A methionine at the very start of the target chain sits beside a helix and a β-strand, and together they form the site considered here. The target is a DUF3509 domain-containing protein from Pseudomonas (the sequence may be one domain of it), and the binder is a nanobody.

Target sequence: MNTYLAQLAVEVAERYVIQTERHAEGLSISCRDLKGNLVASRILTAKQLRNASLVSLVMADLKSVLLAPQPLPPITPLPESLHPSAS

Starting nanobody: EVQLVESGGGLVQAGDSLRLSCTASGRTFSDYIFAWFRQAPGKEREFVSVIIISSGSTDYADSVRGRFSISADSAKNTVYLQMNSLKPEDTAVYYCAVVRIEVRGGRVSTSNKAHWGQGTQVTVSS

In silico complex, binder last:
């Protein structure tokens, strides 16, 4: 678990649980509400994990999603950081 | 159950240093993420710093980076926040918070509760 996810975990602990899972192909990040519903998910490949700038953008995007006021309209996001990192 | 006791706040002048302490009771210290937050009057609580005890990894809010330093003494179950070059805008109640992590193989899960201290006042005068 990186420090960005650690900070996020403290900020959202009363609302969300953060789970990470390492596997041969990369890292899965799951964020669930207290009822167990998945509210956000990100997947990083082994190659992507070695790219510190990409990891930072994915973490910032995840934080934005979990801390966004609801039901406010979304802001215009960075294209690469709003999609699951499949590319 | 964890209990947190903060100490070390006070009134200081701009440019002074101050060290805050947060002592945790209960479970194994290495299972915790510790964070410092602060809240000034009329403002929302804001992140200051975090430490992951098991790895020793640290991070800081941009407003305090280079001035504040977080550290841990596992023998005393205590986390410190060293605050140097204090400014009037650092005036706030400072809170220590913890979240437990659970590791099972390659899976890491955070607990669904943060535990918060009662806070310690830091006042920085011009």
């Amino acid at each position: 678990m990186n420090t960005y996810l650690a900070q996020l975990a403290v900020e959202v602990a009363e609302r969300y649980v953060i789970q990470t899972e390492r596997h041969a192909e990369g890292l899965s990040i799951s964020c669930r509400d207290l009822k167990g519903n998945l509210v956000a998910s990100r997947i990083l490949t082994a190659k992507q994990l070695r790219n510190a700038s990409l990891v930072s953008l994915v973490m910032a995007d995840l934080k934005s999603v979990l801390l966004a006021p609801q039901p406010l309209p979304p802001i215009t996001p960075l294209p690469e950081s709003l999609h699951p990192s499949a590319s | 159950e964890v209990q947190l006791v903060e100490s070390g706040g006070g009134l200081v002048q701009a440019g002074d240093s101050l060290r805050l302490s947060c002592t945790a009771s209960g479970r194994t210290f290495s299972d915790y993420i510790f964070a410092w937050f602060r809240q000034a009057p009329g403002k929302e609580r804001e992140f200051v710093s975090v430490i992951i005890i098991s790895s020793g990894s640290t991070d800081y809010a941009d407003s305090v980076r280079g001035r504040f330093s977080i550290s841990a003494d596992s023998a005393k179950n205590t986390v410190y926040l060293q605050m140097n070059s204090l400014k009037p805008e650092d005036t706030a109640v400072y809170y220590c918070a913890v979240v437990r992590i659970e590791v099972r193989g390659g899976r890491v899960s955070t607990s669904n509760k943060a535990h918060w201290g009662q806070g310690t006042q830091v006042t920085v005068s011009s």

None of these nanobodies has been made or assayed, so every structure and binding effect is a prediction. Numbering runs sequentially along each chain and follows no antibody scheme.

At the start, the nanobody's CDR1, CDR2 and framework cover the target helix around T3, A6, Q7 and V10, while CDR3 pairs with the target strand at I18, T20 and R22. All mutations are in the nanobody, and each variant is compared with the baseline, the best design so far.

## Variant 1: G106->N, N112->G

With these two CDR3 mutations, predicted binding is stronger. N106 keeps the glycine's backbone hydrogen bonding to target R22 and adds a side chain that rests against the arginine. N112 only grazed target A13, E14, V17 and L34, so glycine gives up little and may let the loop turn more easily. Either could be responsible, and both enter the baseline.

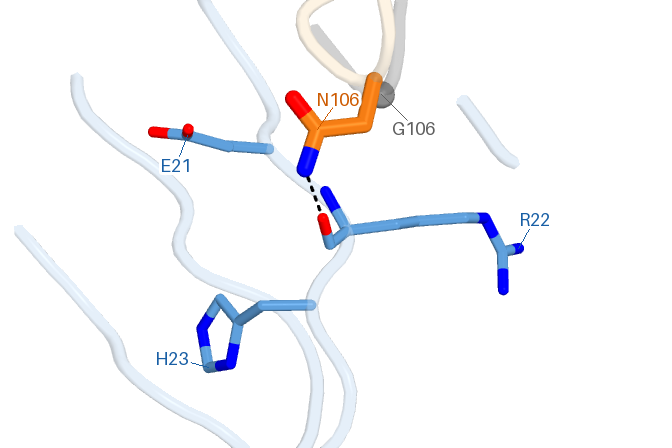
G106->N beside target E21, R22 and H23, with the old side chain in gray, the new one in orange and target residues in blue. Only one of the repeated predictions is pictured each time, with dashes for its possible hydrogen bonds; some don't hold up in repeat predictions, and the text doesn't count them.

## Variant 2: V50->Q, V99->M, T110->M

Predicted binding is much weaker, and the baseline stays. In CDR2, V50 sat against target A6, whereas polar Q50 only skims the helix. In CDR3, M99 adds target A9 to its V10 contact. M110 reaches target L5, A9 and I18 but loses the threonine's side-chain hydrogen bond to the I18 backbone. Nanobody A35 and I52 also lose helix contacts, suggesting that the longer side chains disturb a close fit.

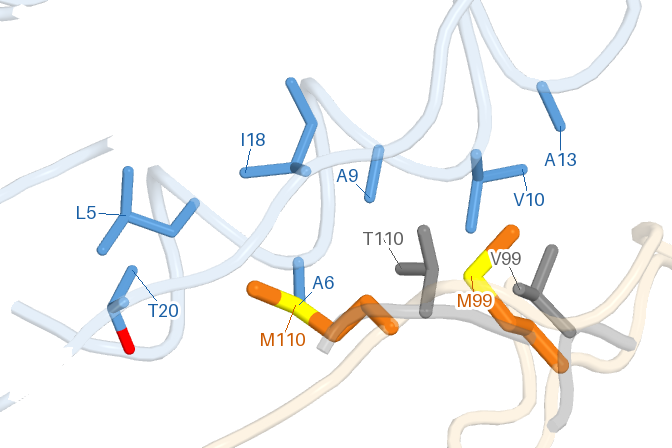
T110->M and V99->M among target L5, A9, V10 and I18.

## Variant 3: F34->V, N106->D, V108->T

This combination leaves predicted binding about the same and is not kept. Position 34 in CDR1 has no lasting target contact with either residue. D106 meets target R22 just as asparagine did, with no salt bridge despite its charge. T108 keeps the backbone pairing and trades valine's contact with target M1 for a hydrogen bond to T20, possibly an even exchange.

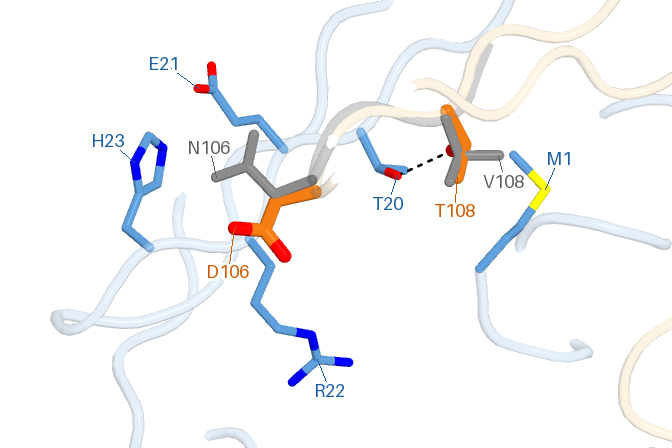
V108->T and N106->D near target M1, T20 and R22.

## Variant 4: I33->L, D59->N, V108->S

Here predicted binding is stronger. In CDR1, L33 retains the contacts with target A6 and V10 and also reaches M1. In CDR2, D59 hydrogen-bonded to target T3, while N59 lies against T3 and Y4 and bonds to Q7, an interaction that suits an amide able to both donate and accept. S108 gives up target M1 for a hydrogen bond to T20.

Framework F47 gains target V10 and E11, though W116 leaves V10. The helix may be better seated overall, but no single mutation can be credited. All three carry forward.

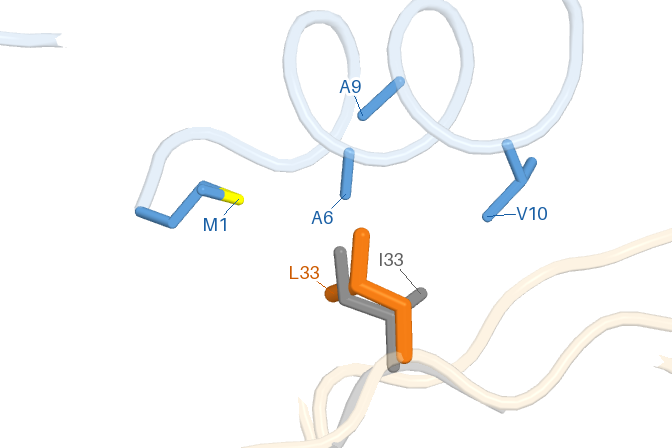
I33->L next to target M1, A6, A9 and V10.

## Variant 5: A114->G

Predicted binding hardly changes. The CDR3 alanine only brushed target A13 and E14, and glycine makes no consistent contact. Target E14 loses its hydrogen bond with framework W116 and forms a salt bridge with framework R45, which may compensate. The baseline keeps A114.

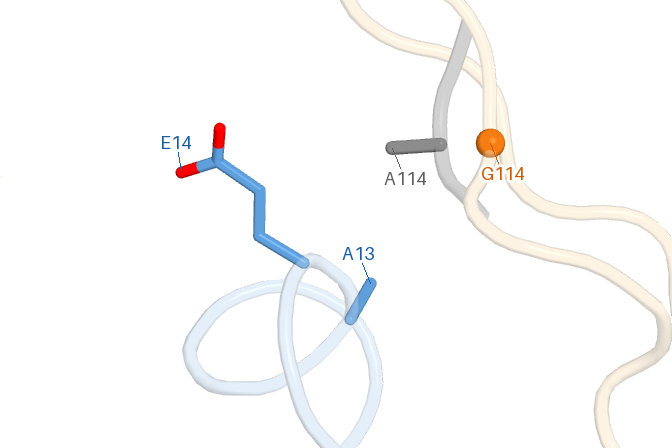
A114->G beside target A13 and E14.

## Variant 6: I52->F

The aromatic ring gives about the same predicted binding. I52 in CDR2 touched target M1, T3 and A6, while F52 touches only M1. New hydrogen bonds from nanobody S57 and N59 to the backbone of target M1 and T3 may offset the lost packing. Isoleucine stays.

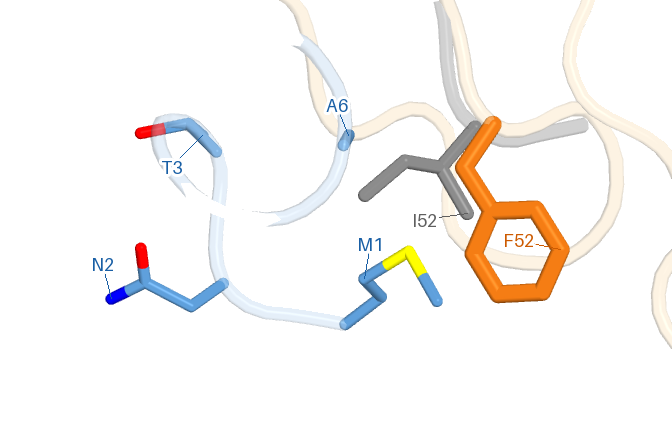
I52->F near target M1, T3 and A6.

## Variant 7: V99->T, K113->I

Predicted binding holds roughly level, so neither CDR3 mutation is adopted. Threonine, close to valine in shape, shifts its contact from target V10 to A13. I113 loses the lysine's contact with target L34 and only grazes A13, while nanobody R45 forms a salt bridge with target E14. Neither original contact looks indispensable.

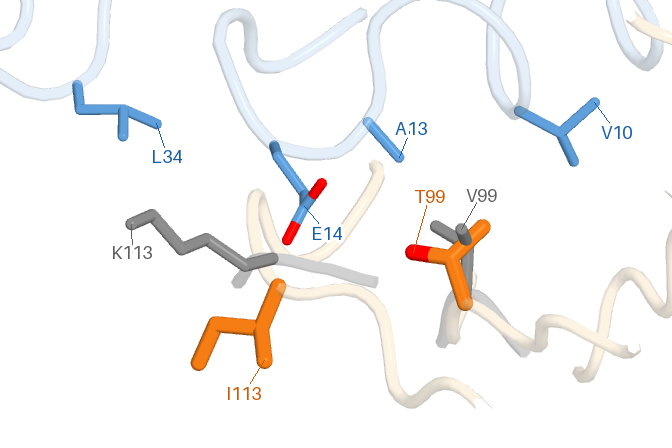
V99->T and K113->I with target V10, A13, E14 and L34.

## Variant 8: A35->M, N59->S, V99->I

This set makes predicted binding far weaker and is discarded. A35 in CDR1 touched only target V10, whereas M35 spreads over A6, Q7 and V10. I99 retains V10, but nanobody L33 and F47 both lose it, as though the added bulk crowds them off. The shorter S59 keeps target T3 but loses Y4 and the Q7 hydrogen bond. Crowding, lost reach or both could be to blame.

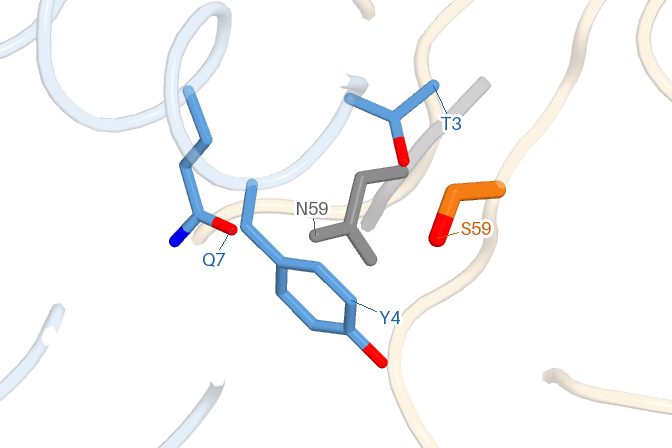
N59->S beside target T3, Y4 and Q7.

## Variant 9: S109->P, G112->E

Predicted binding is much weaker, and the baseline is unchanged. No reliable complex emerges, so the new contacts are unknown. S109 lay lightly along target V17, I18 and Q19, and G112 near A13. Proline lacks a backbone NH and could distort the paired CDR3 strand, while glutamate removes glycine's flexibility and adds a charge. Both explanations are conjecture.

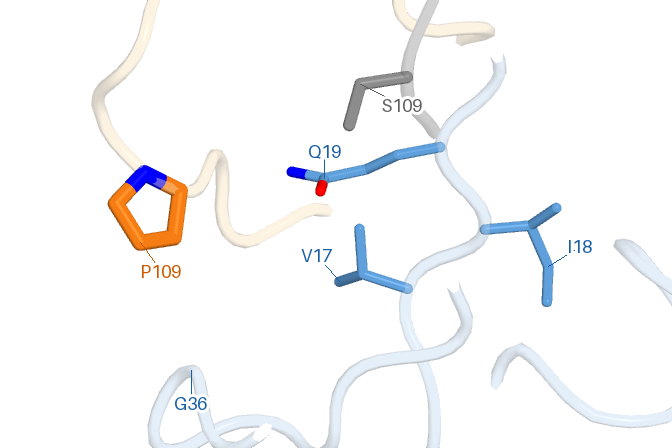
S109->P, with the variant laid onto the earlier design's pose, near target V17, I18 and Q19.

## Variant 10: I101->V

Removing one carbon from this CDR3 side chain makes predicted binding stronger. Both residues rest on target M1, so the direct contact doesn't explain the gain. Elsewhere, nanobody V99 picks up target A13, and K113 exchanges its L34 contact for backbone hydrogen bonding with A13. The smaller residue may let CDR3 settle against the end of the helix. V101 joins the baseline.

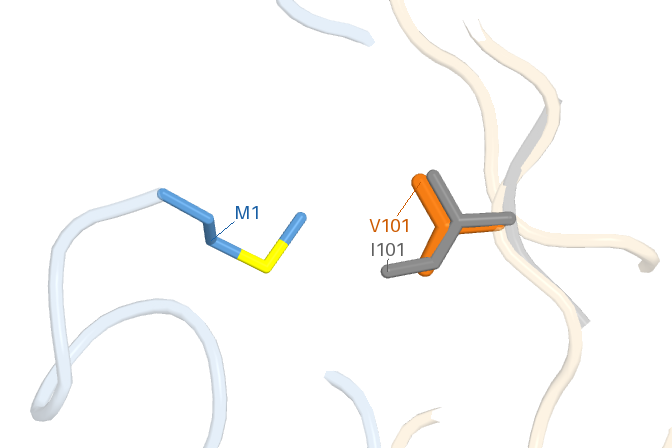
I101->V next to target M1.

## Variant 11: L33->N, N106->K, G112->M

Predicted binding weakens sharply, and none of these is retained. Polar N33 keeps target A6 but loses the hydrophobic M1 and V10. K106 still pairs with and lies against target R22, but drops the asparagine's extra hydrogen bond to its backbone and brings like charges together. M112 turns glycine's glancing contacts into packing on target V17 and L34, plus backbone bonding with E14. Those gains seem insufficient, particularly as nanobody F47 loses target V10 and E11.

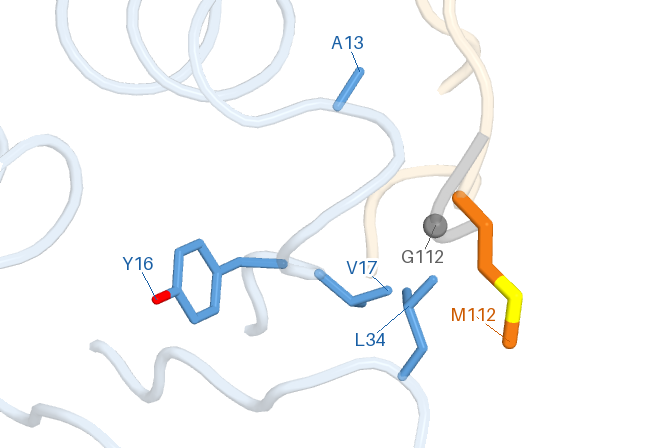
G112->M among target A13, Y16, V17 and L34.

## Variant 12: L33->R, A35->V, S111->P

The result is far weaker predicted binding, so the baseline stands. R33 holds only target A6, losing M1 and V10, and puts a charge on a nonpolar patch. V35 touches target V10 as alanine did but needs more room, and nanobody F47 loses V10 and E11. In CDR3, P111 gives up a faint contact with target V17 and may strain the strand. Their separate effects are unknown.

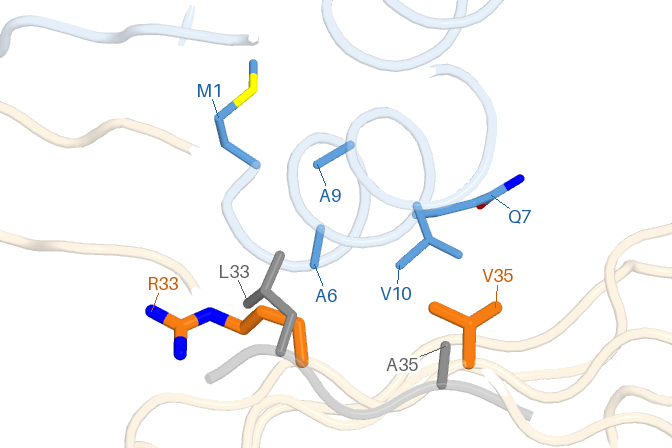
L33->R and A35->V facing target M1, A6 and V10.

## Variant 13: S57->Y

On its own, this CDR2 mutation leaves predicted binding much weaker. Serine only skimmed target T3, and tyrosine presses against it. However, nanobody I52 loses target M1 and T3, and N59 loses Y4. The ring probably wedges its neighbours away from the start of the helix, costing more than it adds. S57 stays.

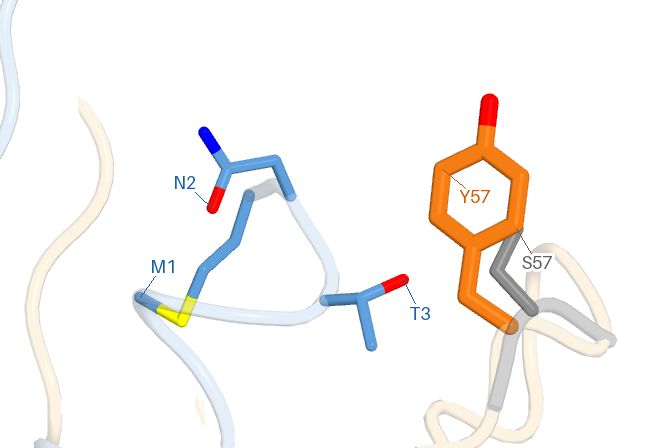
S57->Y near target M1, N2 and T3.

## Variant 14: S109->D, S111->Y

Predicted binding is weaker, and the pair is dropped. Both serines had only light contacts with the target strand. Now D109 pairs with the backbone of target T20, and Y111 pairs with I18 while nestling against M1, L5 and A9. Nanobody R107 replaces N106 opposite target R22. CDR3 has apparently slipped by one residue, and the tyrosine's packing may not repay the rearrangement, which also costs contacts with target Y4 and A13.

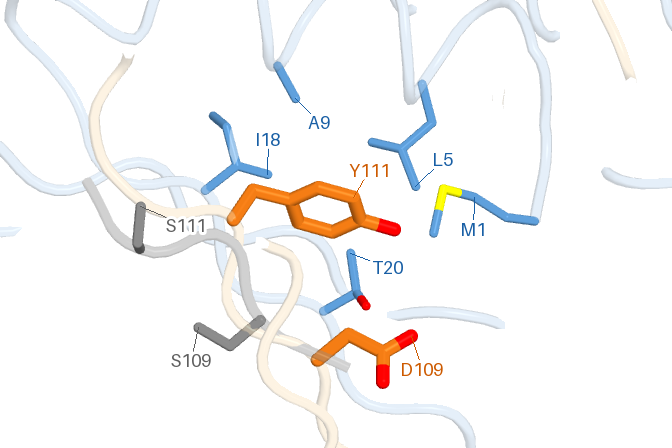
S111->Y and S109->D, with the old binder laid onto the new pose, near target M1, L5, A9, I18 and T20.

## Variant 15: N59->D, V99->A, N106->G

These mutations make predicted binding far weaker and are not kept. No dependable pose is found, so only the old contacts can be described: N59 met target T3, Y4 and Q7, V99 covered V10 and A13, and N106 held R22. D59 and G106 were both in the starting design, which casts some suspicion on the small A99, but the combination may be what matters.

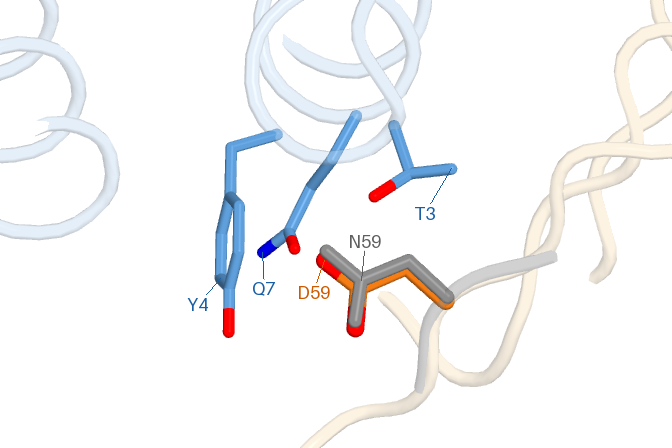
N59->D, with the variant laid onto the earlier design's pose, beside target T3, Y4 and Q7.

## Variant 16: S57->G, S108->T

Predicted binding is essentially unchanged, and so is the baseline. G57 grazes target T3 as serine did. T108 keeps the backbone pairing with target T20 but loses the side-chain hydrogen bond, which suggests that this bond is dispensable.

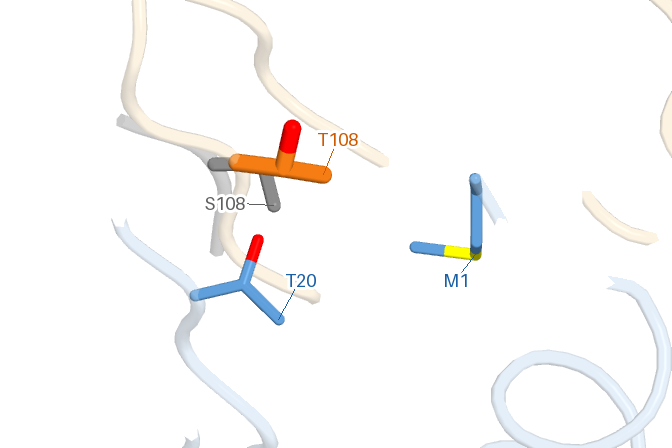
S108->T near target M1 and T20.

## What the target wants from a binder

The best design overall is variant 10, with much stronger predicted binding than the start and a confidently modelled interface. It carries I33->L, D59->N, I101->V, G106->N, V108->S and N112->G.

Final nanobody: EVQLVESGGGLVQAGDSLRLSCTASGRTFSDYLFAWFRQAPGKEREFVSVIIISSGSTNYADSVRGRFSISADSAKNTVYLQMNSLKPEDTAVYYCAVVRVEVRGNRSSTSGKAHWGQGTQVTVSS

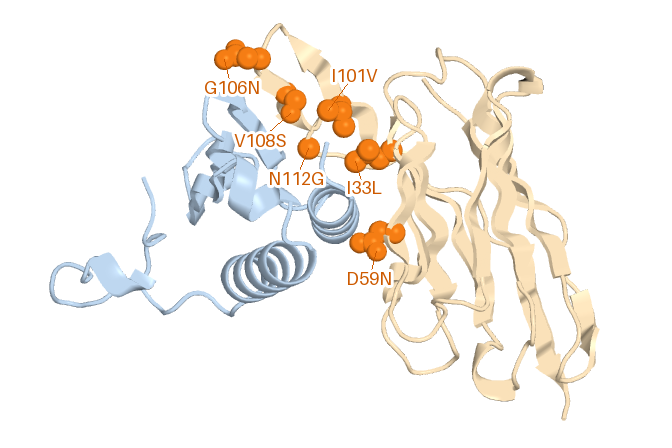
The whole final complex, with the target in pale blue, the binder in pale orange and side chains that differ from the start as orange spheres.

Over target M1, A6 and V10, the predictions favor a close-fitting hydrophobic surface: nanobody L33, a small A35, V50, I52, V99 and V101, backed by framework F37 and F47. Phenylalanine is tolerated at 52 and threonine at 99, while valine beats isoleucine at 101. At the polar edge of the helix, the favored design uses N59 to reach target T3, Y4 and Q7, with a small residue at 57.

Along the target strand, the predictions favor keeping nanobody N106, S108 and T110 in register with R22, T20 and I18, with R107 forming a salt bridge to target E21. Aspartate at 106 and threonine at 108 appear acceptable, and the best design has a flexible glycine at 112.

The clearest thing to avoid is a bulky ring at nanobody position 57. Polar or charged residues at 33, larger ones at 35 and 99, and proline at 109 or 111 also accompany weaker predicted binding, though only in combination with other mutations. Extra contacts from a larger side chain seem to be poor value when they displace neighbours from the helix or shift the strand pairing.